The target, an Ead/Ea22-like family protein from Enterobacteriaceae (possibly one domain of it): MSNDITALELIVKIKKQTESFDTVVLQEGEANVLVEALEKAQRQIQAYERANAELGNYAGQLESRTVTVKLYDDFQLCHYGTTEDYAKGYIDSQNNFTKWLSAAGIKVKGE

The starting design, an 89-residue minibinder: SLSERTARGLIDLVRRLLSRRRHIIVYDEAPADRARRAARRLRRILGIPVGPAPYDPGNEAAFRRAMRRLGGNPDQALRYLREQAAAAN

Backbone model:
């Protein structure tokens, strides 16, 4: 028969009492029930915030290893008035660069 | 365990419920040390004023007697005790 007096049951009692008065009065035992529930909730929030911050830092580290570059193809380079040999050399150099960046663990995204 | 939203919701609910009150008082029939510790813990987590009865933080028996005398009305009990303290000085 002795159910745990939950923080929710206490809150309902306090809510009903506040309908009549400007002052809320808690006995020390009632305050302890409420405090224990609130401190547990606060610890959950703090643990969540700490885990979320760690995930955000990790995501930021992953994003910082990603660069976005303007990558050209033969058609674009020739449209800029370059020779076919120049465009081919440019693309070979571009491919080597992205290859070297990838080998260093830096993701390359074309735009 | 509780979701972060549910845990935050509990704290916000209690804060809203208590922040509309003029006084939030924690009391004990024994010495006020336990009541003061509980009040301090509530104040810390809720960010609102919580304290022992303003009439005499070290003596809860007078507050309990005033509550009985005034039909369980804490607003009137506090007013009565404040008036008694002023008259004694």
């Amino acid at each position: 028969m002795s159910n745990d007096i939950t923080a929710l049951e206490l809150i309902v009692k306090i809510k009903k009492q506040t309908e009549s008065f400007d002052t809320v009065v808690l006995q020390e035992g009632e305050a302890n029930v409420l405090v224990e529930a609130l401190e547990k909730a606060q610890r959950q929030i703090q643990a969540y915030e700490r885990a979320n911050a760690e995930l955000g830092n990790y995501a930021g580290q992953l994003e910082s290893r990603t660069v976005t570059v303007k990558l050209y193809d033969d058609f674009q380079l020739c449209h800029y008035g370059t020779t076919e040999d120049y465009a081919k050399g440019y693309i070979d150099s571009q491919n080597n660069f992205t290859k070297w960046l990838s080998a260093a663990g830096i993701k390359v995204k074309g735009e | 365990s509780l979701s972060e939203r549910t845990a935050r919701g509990l704290i916000d609910l209690v804060r809203r419920l208590l922040s509309r009150r003029r006084h939030i008082i924690v009391y004990d029939e024994a010495p006020a040390d336990r009541a003061r510790r509980a009040a301090r813990r509530l104040r810390r987590i809720l960010g609102i004023p919580v304290g022992p009865a303003p009439y005499d933080p070290g003596n809860e028996a007078a507050f309990r007697r005033a509550m009985r005398r005034l039909g369980g009305n804490p607003d009137q009990a506090l007013r009565y005790l404040r008036e008694q303290a002023a008259a004694a000085n």

The site combined a target strand, Thr23 to Gln27, with a helical surface running through Leu34, Val35, Leu38, Ile45 and Tyr48. The binder paired its own strand with the target's, laid its first two helices on that surface, and approached target Phe21 and Asp22 with its fourth. All structures and outcomes here are computed predictions, untested by experiment. Mutations always refer to the binder.

## Variant 1: positions 4 and 38

The predicted effect of tyrosine in place of Glu4 and histidine in place of Ala38 was favorable. In the first helix, Tyr4 kept the contact with target Tyr48 and added Ile45, a nonpolar patch suited to a ring. In the second, Ala38 had only grazed the target, whereas His38 lay against target Glu28 and Asn32 and hydrogen-bonded to the glutamate. Either could have helped, and both were carried forward into the current lead.

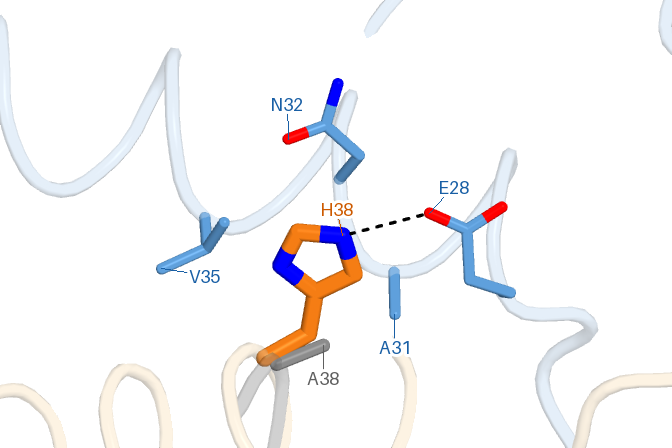
Histidine in place of Ala38 near target Glu28, Ala31, Asn32 and Val35, with the old side chain gray, the new one orange and the target's residues blue. These views use one predicted model apiece and draw its polar contacts as dashes; the text goes by what most predictions agree on, which may be fewer bonds.

## Variant 2: positions 23, 31 and 33

Carrying valine in place of His23, tyrosine in place of Pro31 and arginine in place of Asp33, the binder was predicted to bind far better than the current lead. His23 had rested on target Thr23 and paired with the Val24 backbone. Val23 made little contact, but the strand shifted register, with binder Arg22 and Ile24 now bonding to target Val24. Valine favors strands and may have encouraged this. Loop residue Tyr31 gained a contact with target Glu28, while position 33 stayed out of the interface. All three mutations joined the current lead.

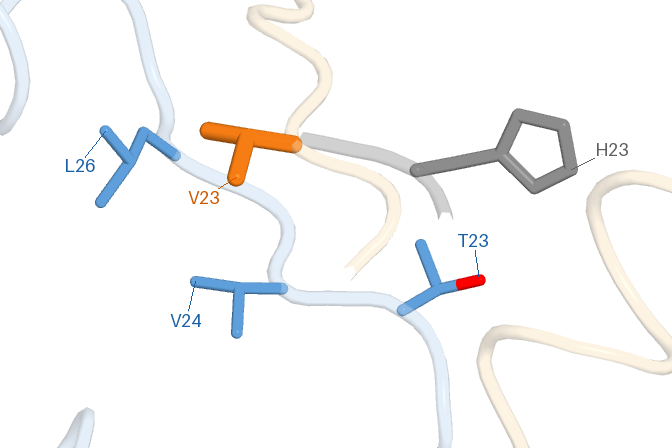
Valine in place of His23, with target Thr23, Val24 and Leu26.

## Variant 3: positions 51, 73 and 76

With phenylalanine in place of Gly51, aspartate in place of Asn73 and asparagine in place of Gln76, the modelled complex formed about as readily. Near the start of the fourth helix, position 73 exchanged its contact with target Phe21 for a backbone hydrogen bond to Thr23, and Asn76 took over at Phe21. Loop position 51 remained unengaged. The current lead was kept.

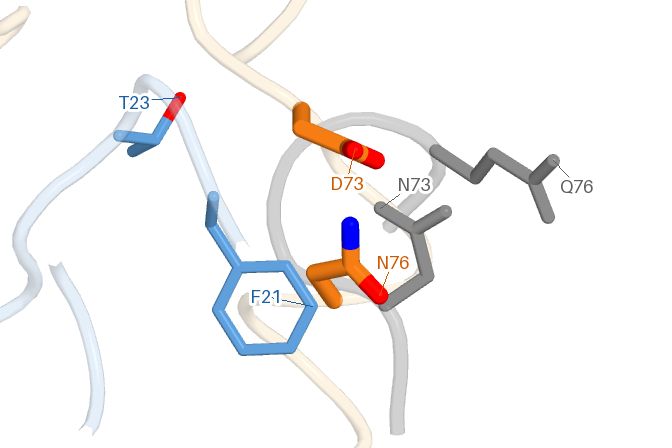
Aspartate in place of Asn73 and asparagine in place of Gln76 near target Phe21 and Thr23, with the old binder laid onto the new pose.

## Variant 4: positions 52, 59 and 73

The computed effect of tryptophan in place of Pro52, with aspartate in place of both Asn59 and Asn73, was neutral. Loop positions 52 and 59 had no lasting target contact before or after. Asp73 again left target Phe21 for Thr23, and the native Gln76 covered Phe21, suggesting that neighbors could share this job.

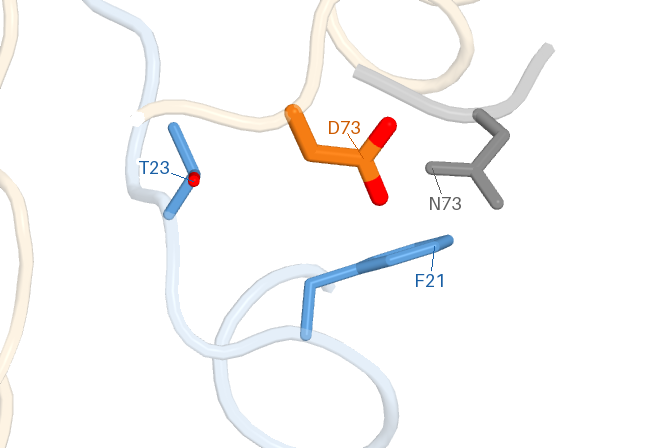
Aspartate in place of Asn73 near target Phe21 and Thr23, with the old binder laid onto the new pose.

## Variant 5: positions 18 and 25

With lysine in place of both Leu18 and Ile25, the binder was expected to bind far worse than the current lead. No reliable complex emerged. Leu18, in the first helix, had touched target Val24, and strand residue Ile25 had touched target Ala31. Burying a charge at either nonpolar spot would probably be costly.

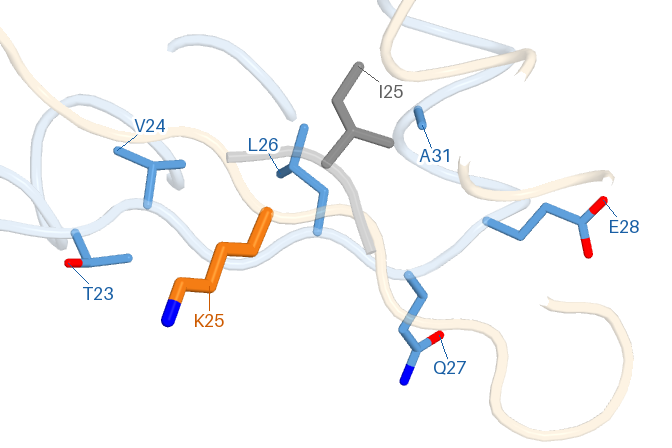
Lysine in place of Ile25, with target Val24, Leu26 and Ala31 among the residues drawn.

## Variant 6: positions 11, 27 and 42

Upon introducing methionine in place of Ile11, phenylalanine in place of Tyr27 and glutamine in place of Leu42, the predicted complex formed far less readily. Its geometry was too uncertain to read. Binder Ile11 had met target Ala41 and Gln42, Tyr27 had met target Glu28, and Leu42 had covered target Leu34 and Val35. A polar amide on that last, greasy patch was a plausible culprit, though not isolated.

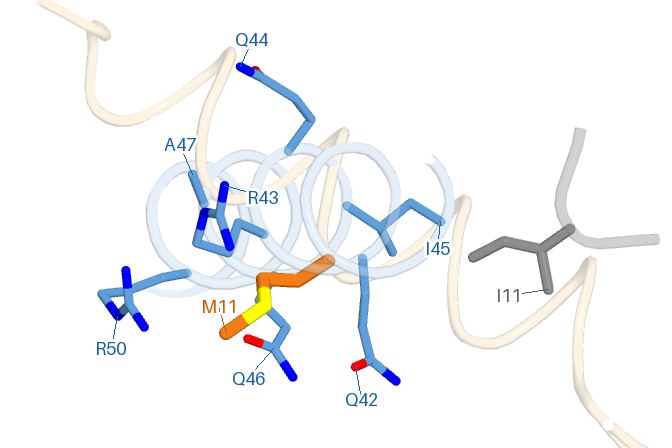
Methionine in place of Ile11 near target Gln42 and Ile45, with the variant laid onto the earlier design's pose.

## Variant 7: positions 38 and 49

Asparagine in place of His38 and glutamate in place of Pro49 had a neutral effect on predicted binding. Asn38 hydrogen-bonded to target Asn32 instead of Glu28 and touched Val35, so the histidine's particular bond appeared replaceable. Loop position 49 stayed clear of the target.

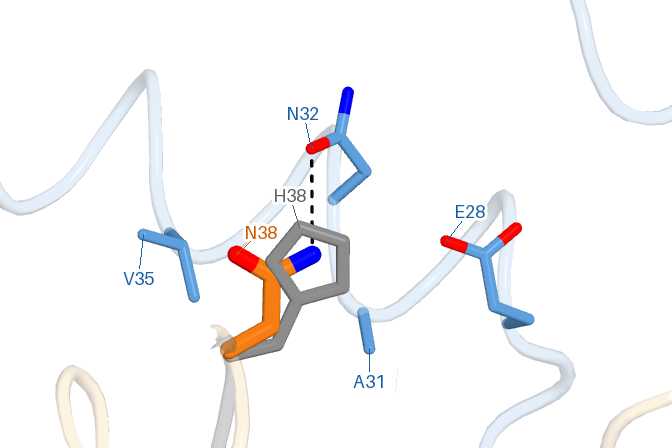
Asparagine in place of His38, with target Glu28, Ala31, Asn32 and Val35.

## Variant 8: positions 4, 23 and 38

Carrying glutamate in place of Tyr4, histidine in place of Val23 and alanine in place of His38, the binder was modelled as binding far worse than the current lead. These reversions removed position 4's contact with target Ile45, left position 38 scarcely engaged and restored the backbone bond between His23 and target Val24. Binder Arg21 also lost its hold on target Thr18. Tyr31 and Arg33 remained, so they apparently could not sustain the earlier gains alone.

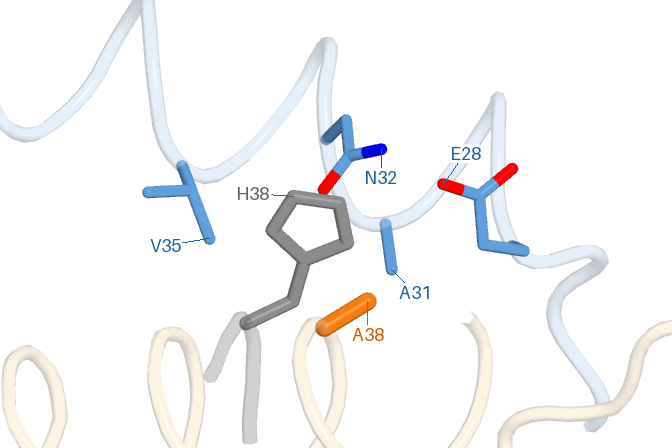
Alanine in place of His38, with target Glu28, Ala31, Asn32 and Val35.

## Variant 9: positions 73 and 76

With aspartate in place of Asn73 and asparagine in place of Gln76, the computed complex formed about as readily. Asp73 left target Phe21, while the previously unengaged position 76 reached that ring and hydrogen-bonded to the backbone of target Asp22 and Thr23. Losses elsewhere, including binder Phe63 against target Val25, may have offset these bonds.

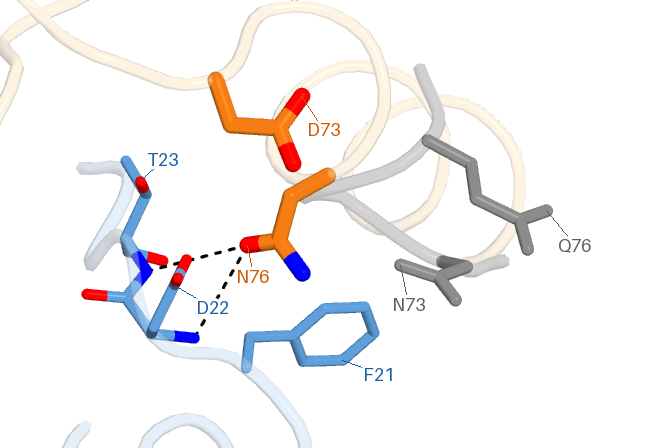
Asparagine in place of Gln76 and aspartate in place of Asn73 near target Phe21, Asp22 and Thr23, with the old binder laid onto the new pose.

## Variant 10: positions 4 and 78

The predicted effect of arginine in place of Tyr4 and isoleucine in place of Leu78 was neutral. Arg4 covered target Ile45 and Tyr48 as tyrosine had, suggesting that a long side chain could stand in for the ring. In the fourth helix, Ile78 loosened the contact with target Thr23 at no evident cost.

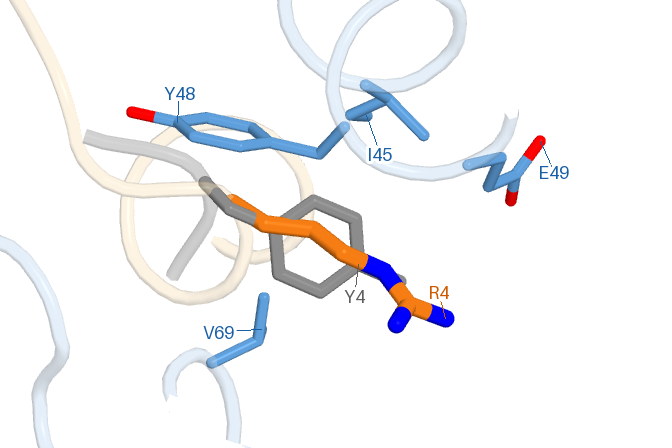
Arginine in place of Tyr4 near target Ile45, Tyr48 and Glu49, with the old binder laid onto the new pose.

## Variant 11: positions 27, 38 and 52

With alanine in place of Tyr27, leucine in place of His38 and tryptophan in place of Pro52, the binder was predicted to bind like the current lead. Ala27 still touched target Glu28, and Trp52 was again uninvolved. Leu38 gave up the hydrogen bond but lay against target Ala31, Asn32 and Val35. Filling this space seemed to matter more than polarity.

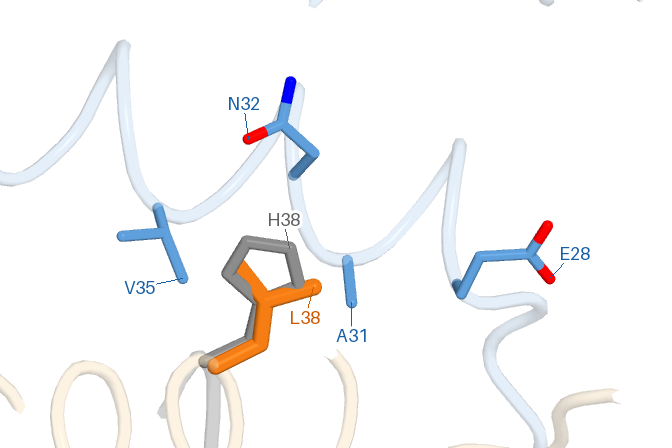
Leucine in place of His38, with target Glu28, Ala31, Asn32 and Val35.

## Variant 12: positions 65 and 76

Upon placing glutamate in place of Arg65 and asparagine in place of Gln76, the modelled complex formed about as readily. The charge reversal in the third helix lay outside the interface. Asn76 gained target Phe21 as binder Asn73 lost it, another seemingly even exchange.

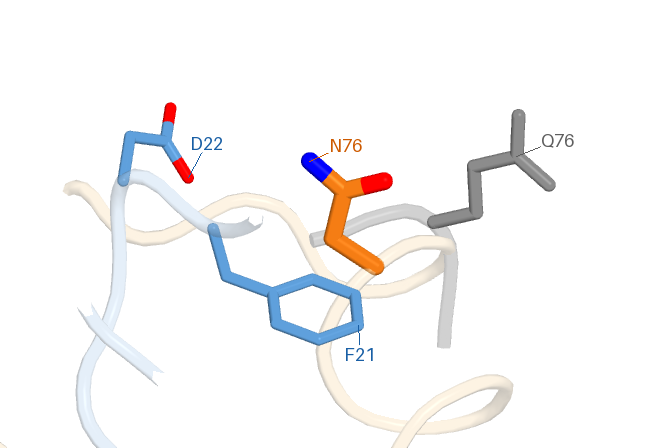
Asparagine in place of Gln76, with target Phe21 and Asp22.

## Variant 13: positions 22 and 34

The computed effect of methionine in place of Arg22 and glutamate in place of Arg34 was neutral. Strand residue Met22 lost the backbone bond to target Asp22 but kept the one to Val24, along with the Thr23 contact. In the second helix, Glu34 still touched target Glu28 without arginine's salt bridge, which therefore seemed dispensable.

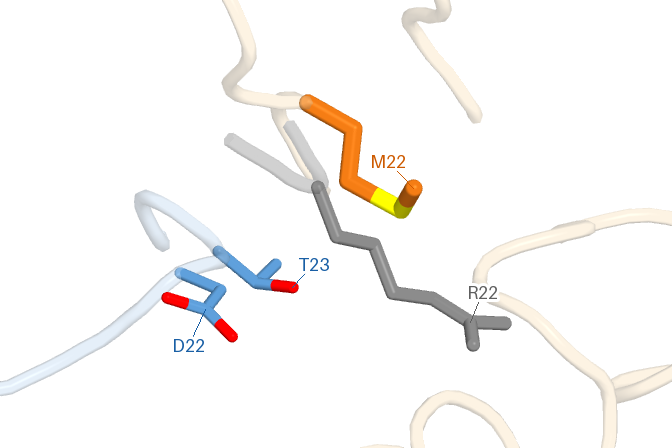
Methionine in place of Arg22, with target Asp22 and Thr23.

## Variant 14: positions 18 and 35

Carrying asparagine in place of Leu18 and leucine in place of Ala35, the binder was expected to bind far worse than the current lead. It could not be placed with confidence. Position 18 had again turned polar where leucine met target Val24. However, Ala35 in the second helix had just brushed target Glu28, and leucine may have been too bulky there.

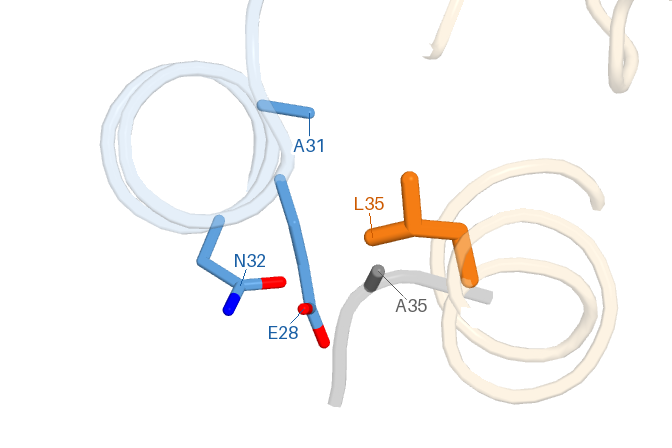
Leucine in place of Ala35, with target Glu28, Ala31 and Asn32.

## Variant 15: positions 13 and 46

With phenylalanine in place of Leu13 and tryptophan in place of Leu46, the predicted complex formed about as readily. Phe13, in the first helix, turned a glancing contact with target Ile11 into a fuller one that included Lys15. Trp46, in the second, extended from target Leu38 to Glu39 and Gln42. Binder Ile45 meanwhile lost target Leu38 and Glu39, so the added bulk may simply have redistributed the packing.

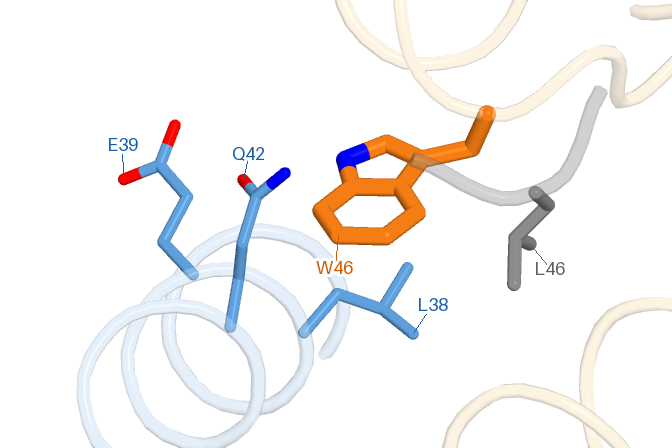
Tryptophan in place of Leu46, with target Leu38, Glu39 and Gln42.

## Variant 16: positions 21, 26 and 27

The predicted effect of methionine in place of Arg21, tyrosine in place of Val26 and tryptophan in place of Tyr27 was detrimental. Loop residue Met21 stayed in contact but could not reproduce arginine's salt bridge to target Asp22 or its hydrogen bond to the Thr18 backbone. Tyr26 kept the strand pairing but lost valine's packing on target Val25 and Gln27, and Trp27 left target Glu28. Any of these losses could have contributed.

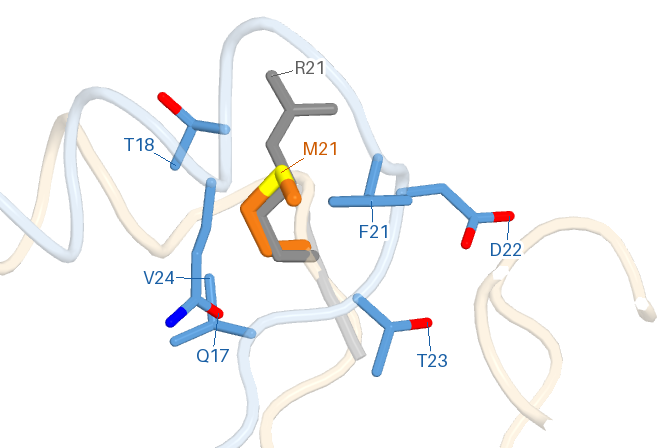
Methionine in place of Arg21, with target Thr18, Asp22, Thr23 and Val24 among the residues drawn.

## Variant 17: positions 14, 42 and 74

With isoleucine in place of Val14 and valine in place of both Leu42 and Pro74, the binder was modelled as binding worse than the current lead. Ile14, in the first helix, retained target Ile11, Leu34 and Leu38. The shorter Val42 hardly reached target Leu34 and Val35, while position 74 moved from target Phe21 to Thr23. Poorer packing at 42 was a likely cause, though losing the proline could also have unsettled the start of the fourth helix.

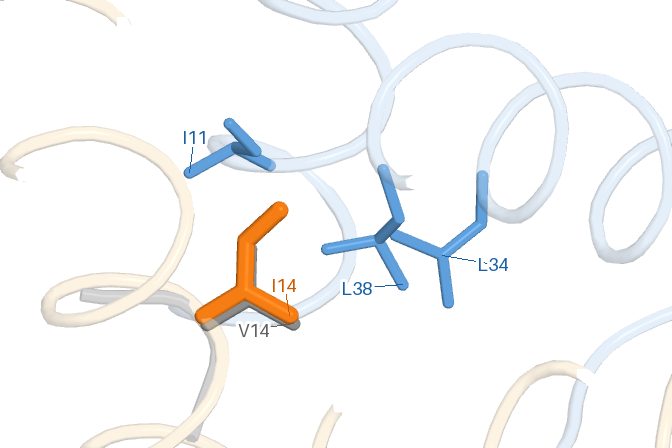
Isoleucine in place of Val14, with target Ile11, Leu34 and Leu38.

## Variant 18: positions 23 and 25

Upon introducing threonine in place of Val23 and histidine in place of Ile25, the computed complex formed far less readily. No dependable arrangement was found. Both mutations added polarity to the strand, where Val23 had skimmed target Val24 and Leu26 and Ile25 had met target Ala31. Since threonine preserves valine's shape, histidine seemed the likelier problem.

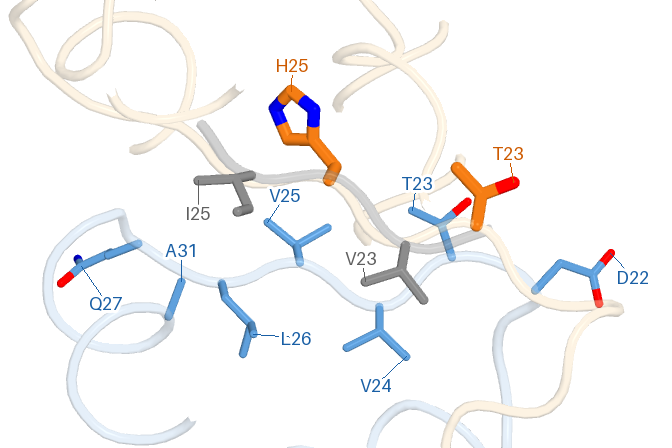
Histidine in place of Ile25 and threonine in place of Val23, with the target segment Asp22 to Gln27 and Ala31.

## Variant 19: positions 2, 8 and 60

The predicted effect of isoleucine in place of Leu2, tryptophan in place of Arg8 and lysine in place of Glu60 was neutral. Near the N-terminus, Ile2 just reached target Gln44, and in the third helix Lys60 eased away from target Gln27. Trp8 kept target Ile45 but lost the salt bridge to Glu49, perhaps compensated by a new hydrogen bond from binder Tyr4 to that glutamate.

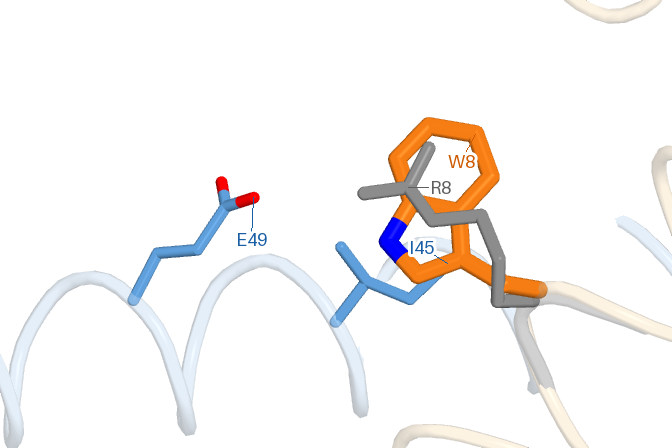
Tryptophan in place of Arg8, with target Ile45 and Glu49.

## The final design

Variant 2 remained the best overall, carrying Tyr4, Val23, Tyr31, Arg33 and His38. It had a confidently modelled interface and was predicted to bind far better than the starting design.

Its sequence: SLSYRTARGLIDLVRRLLSRRRVIIVYDEAYARRARRHARRLRRILGIPVGPAPYDPGNEAAFRRAMRRLGGNPDQALRYLREQAAAAN

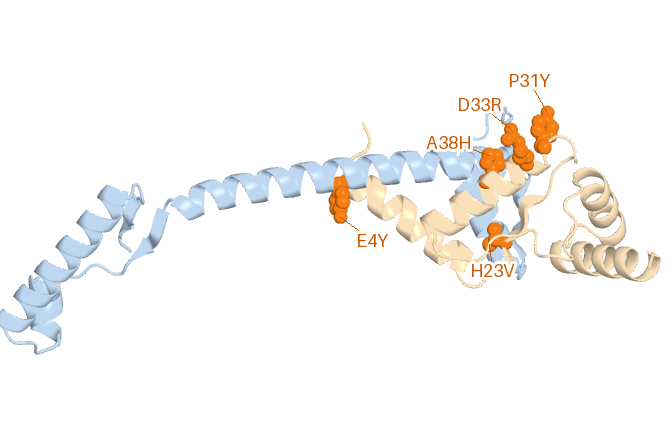
The final complex, with the target pale blue, the binder pale orange and the side chains that differ from the start as orange spheres.

## What this target wants

The predictions favored a binder strand paired with the target backbone from Asp22 to Glu28, with small or branched nonpolar residues such as Val23, Ile25 and Val26. Around it they favored hydrophobic packing: binder Leu18 on target Val24, Val14 and Leu42 on the Leu34, Val35 and Leu38 surface, and Ile11 against Ala41 and Gln42. Binder Arg21 suited target Asp22 and the Thr18 backbone.

Binder position 4 did best with a large side chain spanning target Ile45 and Tyr48, whether tyrosine or arginine. Position 38 accepted histidine, asparagine or leucine, each reaching further than alanine. Changes to remote loops and around positions 73 and 76 brought no predicted gain, and the salt bridges from Arg8 and Arg34 appeared optional.

Because mutations came in groups, individual blame remains an inference. The predictions argued most strongly against polar or charged residues at binder positions 18, 25 and 42, and more tentatively against shortening Leu42, enlarging Ala35, replacing Arg21 or Pro74, or putting bulky rings at 26 and 27 together.